# Fitting a nanobody to a strand and helix surface of an ACT domain

An exposed strand offers backbone hydrogen bonds, but a binder reaching for them must also accommodate the surrounding side chains. On the amino acid-binding ACT domain-containing protein from Halobacteria, this meant covering nonpolar groups on a strand and a neighboring helix while negotiating both positive and negative charges. No experiment underlies the structures or binding outcomes here; all are predictions.

Target: MPTQVALWSMSLAAETRRVAESHPFLVAALRAGVVNYTAAARFLEVDGETDAVATALRRYAEASPAYETESRDVRVTMKSEIGAVEPGTDDALLSLGGTAFGPGGGDRTGILVTGDVDAAALANIVQRLALEEITPLAAAVGDGSLLVIVERLEGANALRAVEDALENVPRTT

Starting nanobody: DVQLQASGGGSVQAGGSLRLSCVASQNIDIDDWYGWYRQVPGSQRERVALIGTDDRNYAGSVEGRFTISRDNAKNSIYLQMNNLKPEDSAVYYCRAYDDDAYWGQGTQVTVSS

Predicted complex (target, then binder):
């Protein structure tokens, strides 16, 4: 084998990890111990024997932190009549680019979550909303606050999804 | 601040009905959001029903049997519970989703088989 190819080649384990990590759902499932490794190996396009890839996936899962969730200690507040407001005003609840949202007779609903919130909580909320086929107009987290803005008629379903997601947020390290 | 008091609990046979009431300390705004929750000792509170401006949402376990409503003239939110089952037994709470709102005092519902 050429020495130059060996210097730049990844091991089967490294390539398997790289390809698996392009599928975040699979990484979560591996950490949770709910994956058939041979089926997962077939799903991935990794250069190698299926049994060897499956073994690499098993070892990756064993080396990974266990999948755990936690309930977040938060307060949820609903904000009715959300609409566009001038960026930079005290009325804005969320500003992103040239678009700001706040109270004042709009036709949207805001779901404000304060307390133990972070990027993991936001990610879980957005995924949970997607399962309900709800696309938020905006969503953000920062400084102990998380805000999701939805169409007015999606408010009750979105609130349910948000609260459900906050009961089972995946733990990070 | 909105202070909430839940009442109307009691004991009923399976298949029976109860109507829970929640009285707010302030006038209820039709745009305000409220909910009913229930809790069995040793478990987390479970969301039962939500009411907002134009929409309602129910837990799957109670959909078709429970109805949330409001009466702004009486400063009240209601939960009509029909076809009750033993698994509906719990302490029921109402809440507001306002910045200053607090959990209401709960009311016990007991459904015997």
């Amino acid at each position: 084998m050429p020495t130059q190819v060996a210097l730049w080649s990844m091991s089967l384990a490294a390539e398997t990890r790289r390809v698996a990590e392009s599928h975040p759902f699979l990484v979560a499932a591996l950490r949770a111990g709910v994956v058939n490794y041979t089926a997962a190996a077939r799903f991935l396009e990794v250069d190698g024997e299926t049994d060897a890839v499956a073994t690499a996936l098993r070892r990756y899962a064993e080396a990974s932190p266990a999948y755990e969730t936690e309930s977040r200690d938060v307060r949820v507040t609903m904000k009715s009549e959300i609409g566009a407001v001038e960026p930079g005003t005290d009325d804005a609840l969320l500003s992103l680019g040239g678009t700001a949202f706040g109270p004042g007779g709009g036709d949207r609903t805001g779901i404000l979550v304060t307390g133990d919130v972070d990027a993991a909580a936001l990610a879980n909320i957005v995924q949970r909303l997607a399962l309900e086929e709800i696309t938020p107009l905006a969503a953000a987290v920062g400084d102990g606050s998380l805000l999701v803005i939805v169409e007015r008629l999606e408010g009750a379903n979105a609130l349910r999804a948000v609260e459900d997601a906050l009961e089972n947020v995946p733990r990070t390290t | 601040d909105v202070q909430l008091q839940a009442s109307g609990g009691g004991s009923v046979q399976a298949g029976g009905s109860l109507r829970l009431s929640c009285v707010a300390s302030q006038n209820i705004d039709i745009d305000d959001w409220y909910g009913w929750y229930r809790q069995v000792p040793g478990s987390q509170r479970e969301r039962v029903a939500l009411i907002g401006t134009d929409d309602r949402n129910y837990a799957g376990s109670v959909e078709g049997r429970f109805t949330i409503s409001r009466d702004n003239a009486k400063n009240s939110i209601y939960l009509q519970m029909n076809n009750l089952k033993p698994e509906d037994s719990a302490v029921y709470y109402c809440r507001a989703y306002d910045d200053d709102a607090y959990w209401g005092q709960g009311t016990q519902v007991t459904v015997s088989s």

Residues are numbered sequentially along each chain, without an antibody numbering scheme. Swaps always refer to the binder, and target residues are marked as such.

Initially, CDR1 and CDR3 met the target strand from R75 to E81, with binder W33 and Y97 against target M78. CDR2 and the framework faced the helical surface around target A156, L159, R160 and E163. Each trial modified the current lead and was compared with it.

## Trial 1: D31S/D32Y

For D31S/D32Y, predicted binding moved upward, and the variant became the current lead. In CDR1, D31 had sat near the like charge of target E81. S31 removed that charge, hydrogen-bonded to target K79 and paired with the backbone of target S80. Y32 packed against target T77 and K79, where aspartate had made no steady contact. Both relief of repulsion and added packing may have helped.

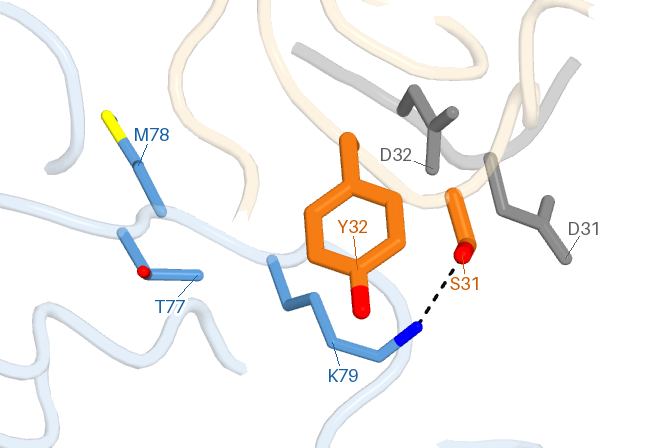
D31S/D32Y near target T77, M78 and K79, with the old binder laid onto the new pose, old side chains gray, new ones orange and target residues blue. Throughout, dashed lines are the polar contacts of just the one model drawn; the text goes by what most predictions agree on, which may be fewer bonds.

## Trial 2: S31K/Y97S

With S31K/Y97S, the binder was predicted to hold the target far less firmly, and the lead stood. No reliable pose emerged. In CDR3, Y97 had bridged strand and helix, touching target V76, T77, M78, L159 and E163. Serine was probably too small to fill that space, although lysine beside target K79 could also have hurt.

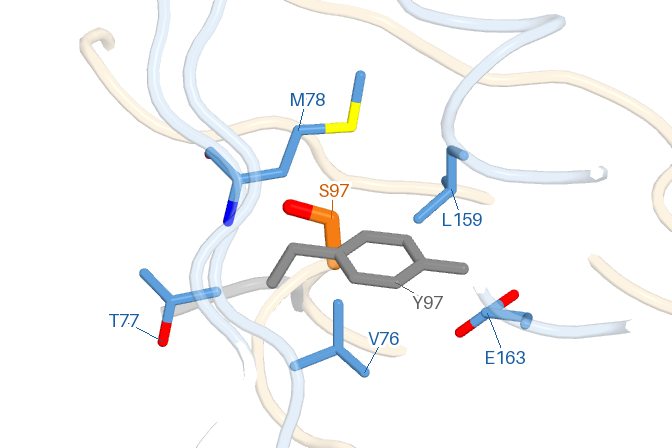
Y97S laid onto the earlier design's pose, with target V76, T77, M78, L159 and E163.

## Trial 3: D55N/D99N

As a result of D55N/D99N, predicted affinity was lost, and neither swap was kept. In CDR2, the salt bridge from D55 to target R152 gave way to a hydrogen bond, while binder D54 took up the ionic pairing. N99 preserved the hydrogen bonds to target R75 and T77. Removing negative charge near basic residues may have cost something, but the contacts changed little.

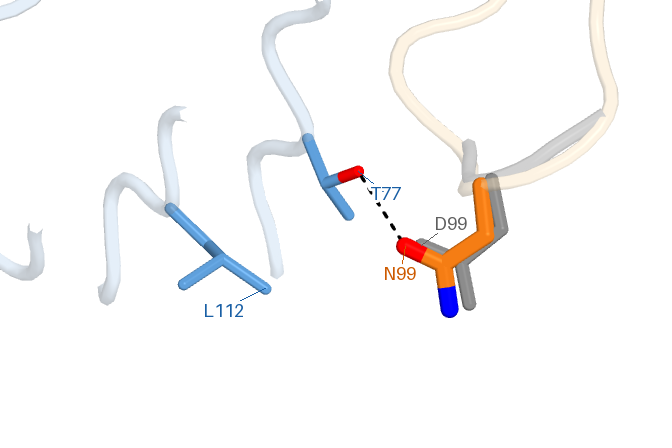
D99N with target T77 and L112.

## Trial 4: T53S/Y97H/D99V

T53S/Y97H/D99V sent predicted binding sharply downward and was discarded. Its placement was too uncertain to assign contacts. T53 had only grazed the target, so suspicion fell on CDR3: histidine offered a smaller, more polar ring at 97, and valine lacked the side-chain oxygens of D99, which had hydrogen-bonded to target T77.

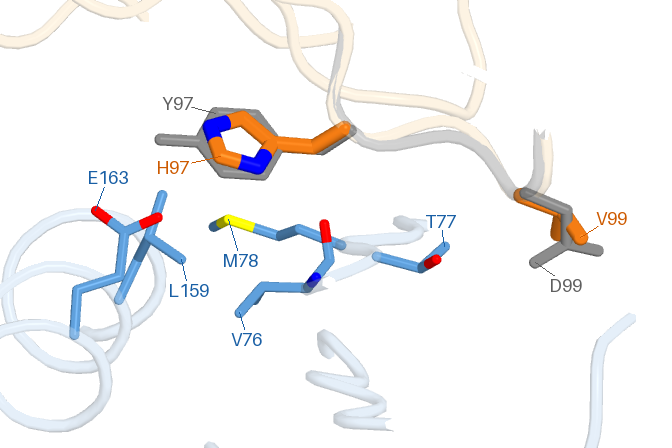
Y97H/D99V with target V76, T77, M78, L159 and E163.

## Trial 5: S31R/Y32D

With S31R/Y32D, the modelled grip loosened, leaving the lead unchanged. R31 lay against target S80 and E81 but lost the hydrogen bond to target K79. D32 formed a salt bridge with that lysine in place of the tyrosine's packing, and binder W33 lost its backbone pairing with target M78. The new ion pair apparently did not compensate for a poorer fit along the strand.

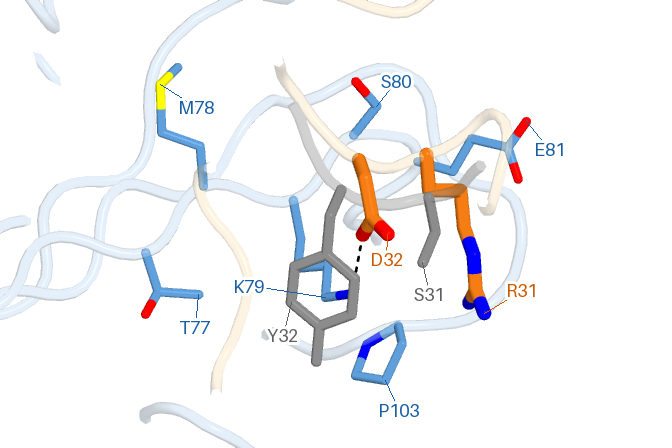
S31R/Y32D beside the target stretch from T77 to E81.

## Trial 6: N57D/Y97H/D99E

N57D/Y97H/D99E resulted in lower predicted affinity and was set aside. In CDR2, D57 gained a salt bridge to target R160. H97 kept its backbone pairing with target M78 but no longer reached target E163, and E99 packed against target T77 instead of hydrogen-bonding to it. The CDR3 changes may have outweighed the added salt bridge.

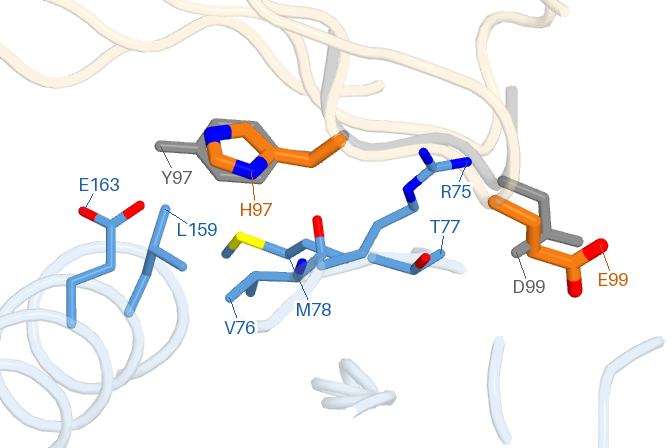
Y97H/D99E with target R75 to M78, L159 and E163.

## Trial 7: R95I/Y97W/D98E

For R95I/Y97W/D98E, computed binding fell steeply, and the lead was retained. No dependable binding geometry was found. Isoleucine could not reproduce the salt bridge from R95 to target E163, and tryptophan may have crowded the space between strand and helix. D98 had scarcely met the target, making it a less obvious cause.

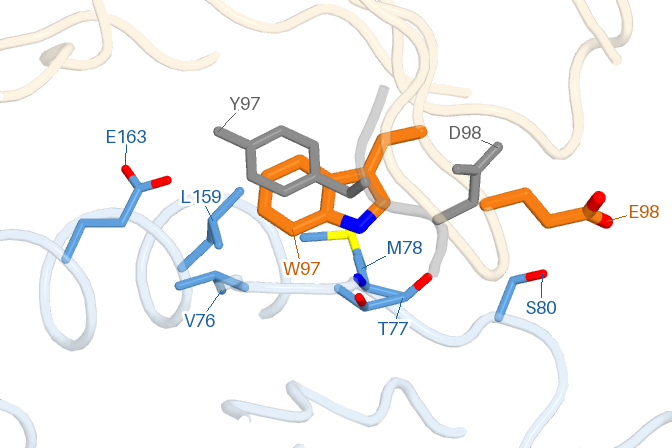
Y97W/D98E with target V76, T77, M78, L159 and E163.

## Trial 8: Y32H/T53H/Y97F

With Y32H/T53H/Y97F, the binder was expected to hold less firmly, so these swaps were dropped. H32 made no steady contact, and H53 only brushed target R152. F97 still covered target M78 and L159 but lost target V76, T77 and E163. Binder S31 and W33 also lost their backbone pairing with the strand, suggesting that CDR1 had loosened as a whole.

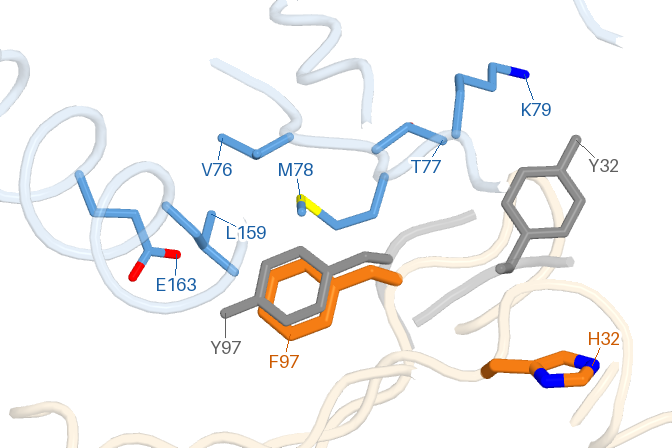
Y97F/Y32H with target V76 to K79, L159 and E163.

## Trial 9: Y97M/D100G

As a result of Y97M/D100G, predicted affinity was gained, and this variant became the current lead. M97 gave up the hydrogen bond to target E163 but kept the backbone pairing with target M78 and the packing against target T77, M78 and L159. G100 made a backbone hydrogen bond to target R75, where D100 had lacked steady contact. Binder D98 bonded to target T77 as D99 released both residues. A flexible nonpolar side chain and a pliable glycine may together have let CDR3 settle better.

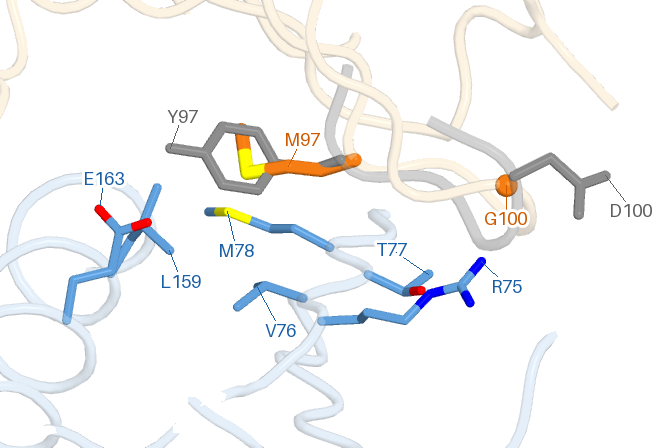
Y97M/D100G with target R75 to M78, L159 and E163.

## Trial 10: S31I/N57H/M97Y

S31I/N57H/M97Y shifted predicted binding downward and was not adopted. Y97 recovered its hydrogen bond to target E163, while framework residue Y37 lost its own. I31 and H57 lacked the hydrogen bonds their predecessors had made to target K79 and R160, respectively. Those polar losses offered a plausible explanation, so tyrosine alone could not be blamed.

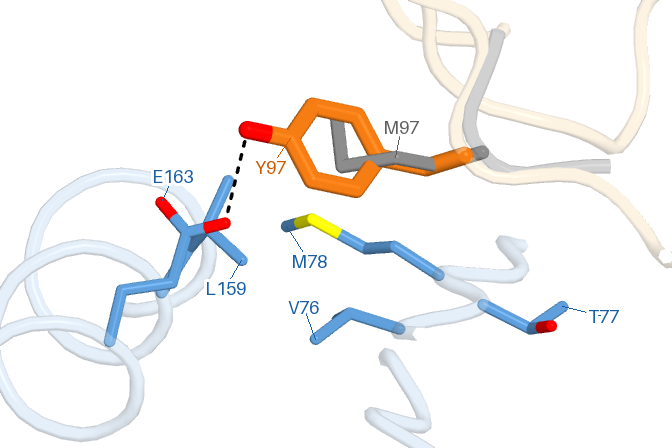
M97Y with target V76, T77, M78, L159 and E163.

## Trial 11: Y32W/L50N/G100Y

With Y32W/L50N/G100Y, the predicted hold was far weaker, and the lead remained. The model could not place this binder with confidence. L50 had covered target A156 and L159, a nonpolar patch ill suited to asparagine. Tryptophan at 32 and tyrosine at 100 also added bulk beside the strand, so any of the swaps could have contributed.

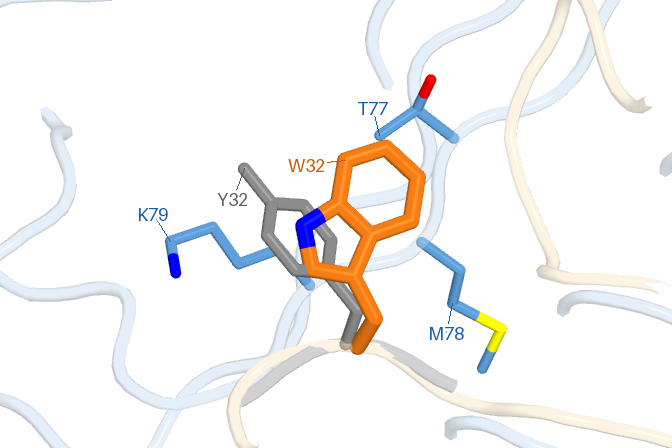
Y32W laid onto the earlier design's pose, with target T77, M78 and K79.

## Trial 12: S31W/Y32M/A101F

S31W/Y32M/A101F led to a large loss of predicted affinity and was rejected. Again the pose was unresolved. Large rings replaced small residues beside target K79 and R75, while methionine removed the flat surface that Y32 had laid against target T77 and K79. Crowding at either end of the strand was a possible cause.

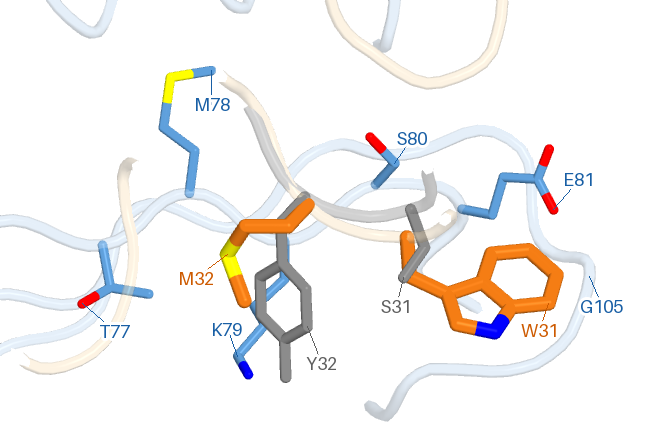
S31W/Y32M beside the target stretch from T77 to E81.

## Trial 13: I30S/N57D/A101S

For I30S/N57D/A101S, predicted binding rose, making this the current lead. D57 turned a hydrogen bond with target R160 into a salt bridge while still packing against target A156. S101 stayed against target R75 and added a hydrogen bond to the backbone of target V76. Neither residue at position 30 made steady contact. The new polar interactions probably helped, although N57D had not sufficed alongside the other swaps of trial 6.

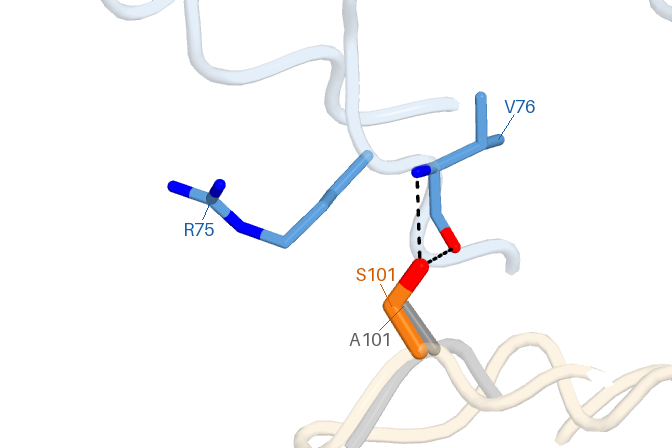
A101S with target R75 and V76.

## Trial 14: D55E/D98V

With D55E/D98V, the binder was predicted to hold about as firmly, and the lead was kept. The longer E55 rested against target R152 without forming a salt bridge. V98 lost the backbone hydrogen bond to target T77, but binder D99 supplied one instead. Fresh packing by binder S31 and W33 may have offset the remaining losses.

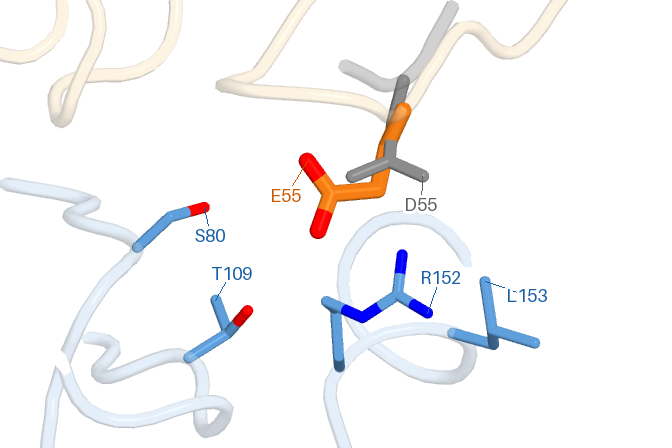
D55E with target S80, T109, R152 and L153.

## Trial 15: D54S/D98V

As a result of D54S/D98V, predicted affinity was essentially neither gained nor lost, and the lead stayed. D54 had made no steady contact, and S54 merely skimmed target R152. V98 again drew away from target T77, while the backbones of binder D99 and G100 engaged it. The loop seemed able to redistribute these bonds at little cost.

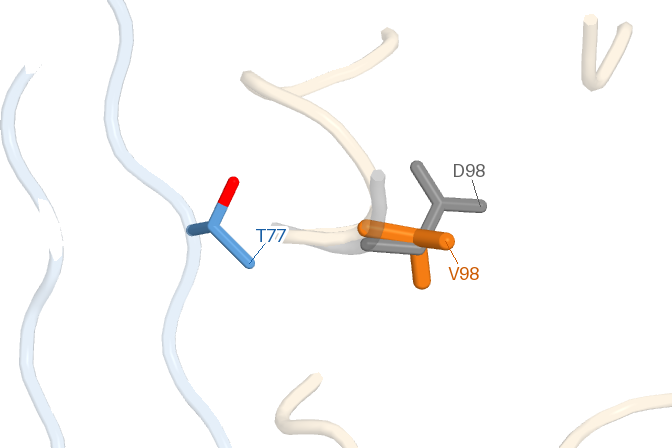
D98V with target T77.

## The resulting design

The best design came from trial 13 and carried I30S/D31S/D32Y/N57D/Y97M/D100G/A101S. It was predicted to bind far better than the starting nanobody, with a confidently modelled interface.

Final sequence: DVQLQASGGGSVQAGGSLRLSCVASQNIDSSYWYGWYRQVPGSQRERVALIGTDDRDYAGSVEGRFTISRDNAKNSIYLQMNNLKPEDSAVYYCRAMDDGSYWGQGTQVTVSS

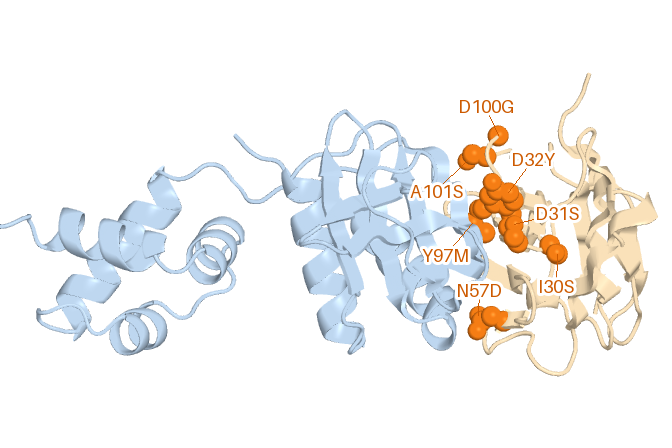
The whole final complex, with the target pale blue, the binder pale orange and side chains differing from the start as orange spheres.

## What this target wants from a binder

The predictions favored backbone pairing along the strand, from binder S31 to target S80 and from binder W33 and M97 to target M78. Around these bonds, they favored a small polar residue at binder position 31, tyrosine at 32, a compact G100 and a small hydrogen-bonding S101. Methionine or tyrosine at 97, together with L50, covered the nonpolar surface around target M78 and L159.

On the helix, the favored design matched binder D55 to target R152, binder D57 to target R160, and binder R95 and Y37 to target E163. Binder positions 54 and 98 appeared more tolerant.

Because swaps always came in groups, individual preferences remained inferences. With that limit, the predictions argued against bulky residues at binder positions 31, 100 and 101, replacing Y32, placing polar residues at 50, using serine, histidine or tryptophan at 97, and removing the positive charge at 95.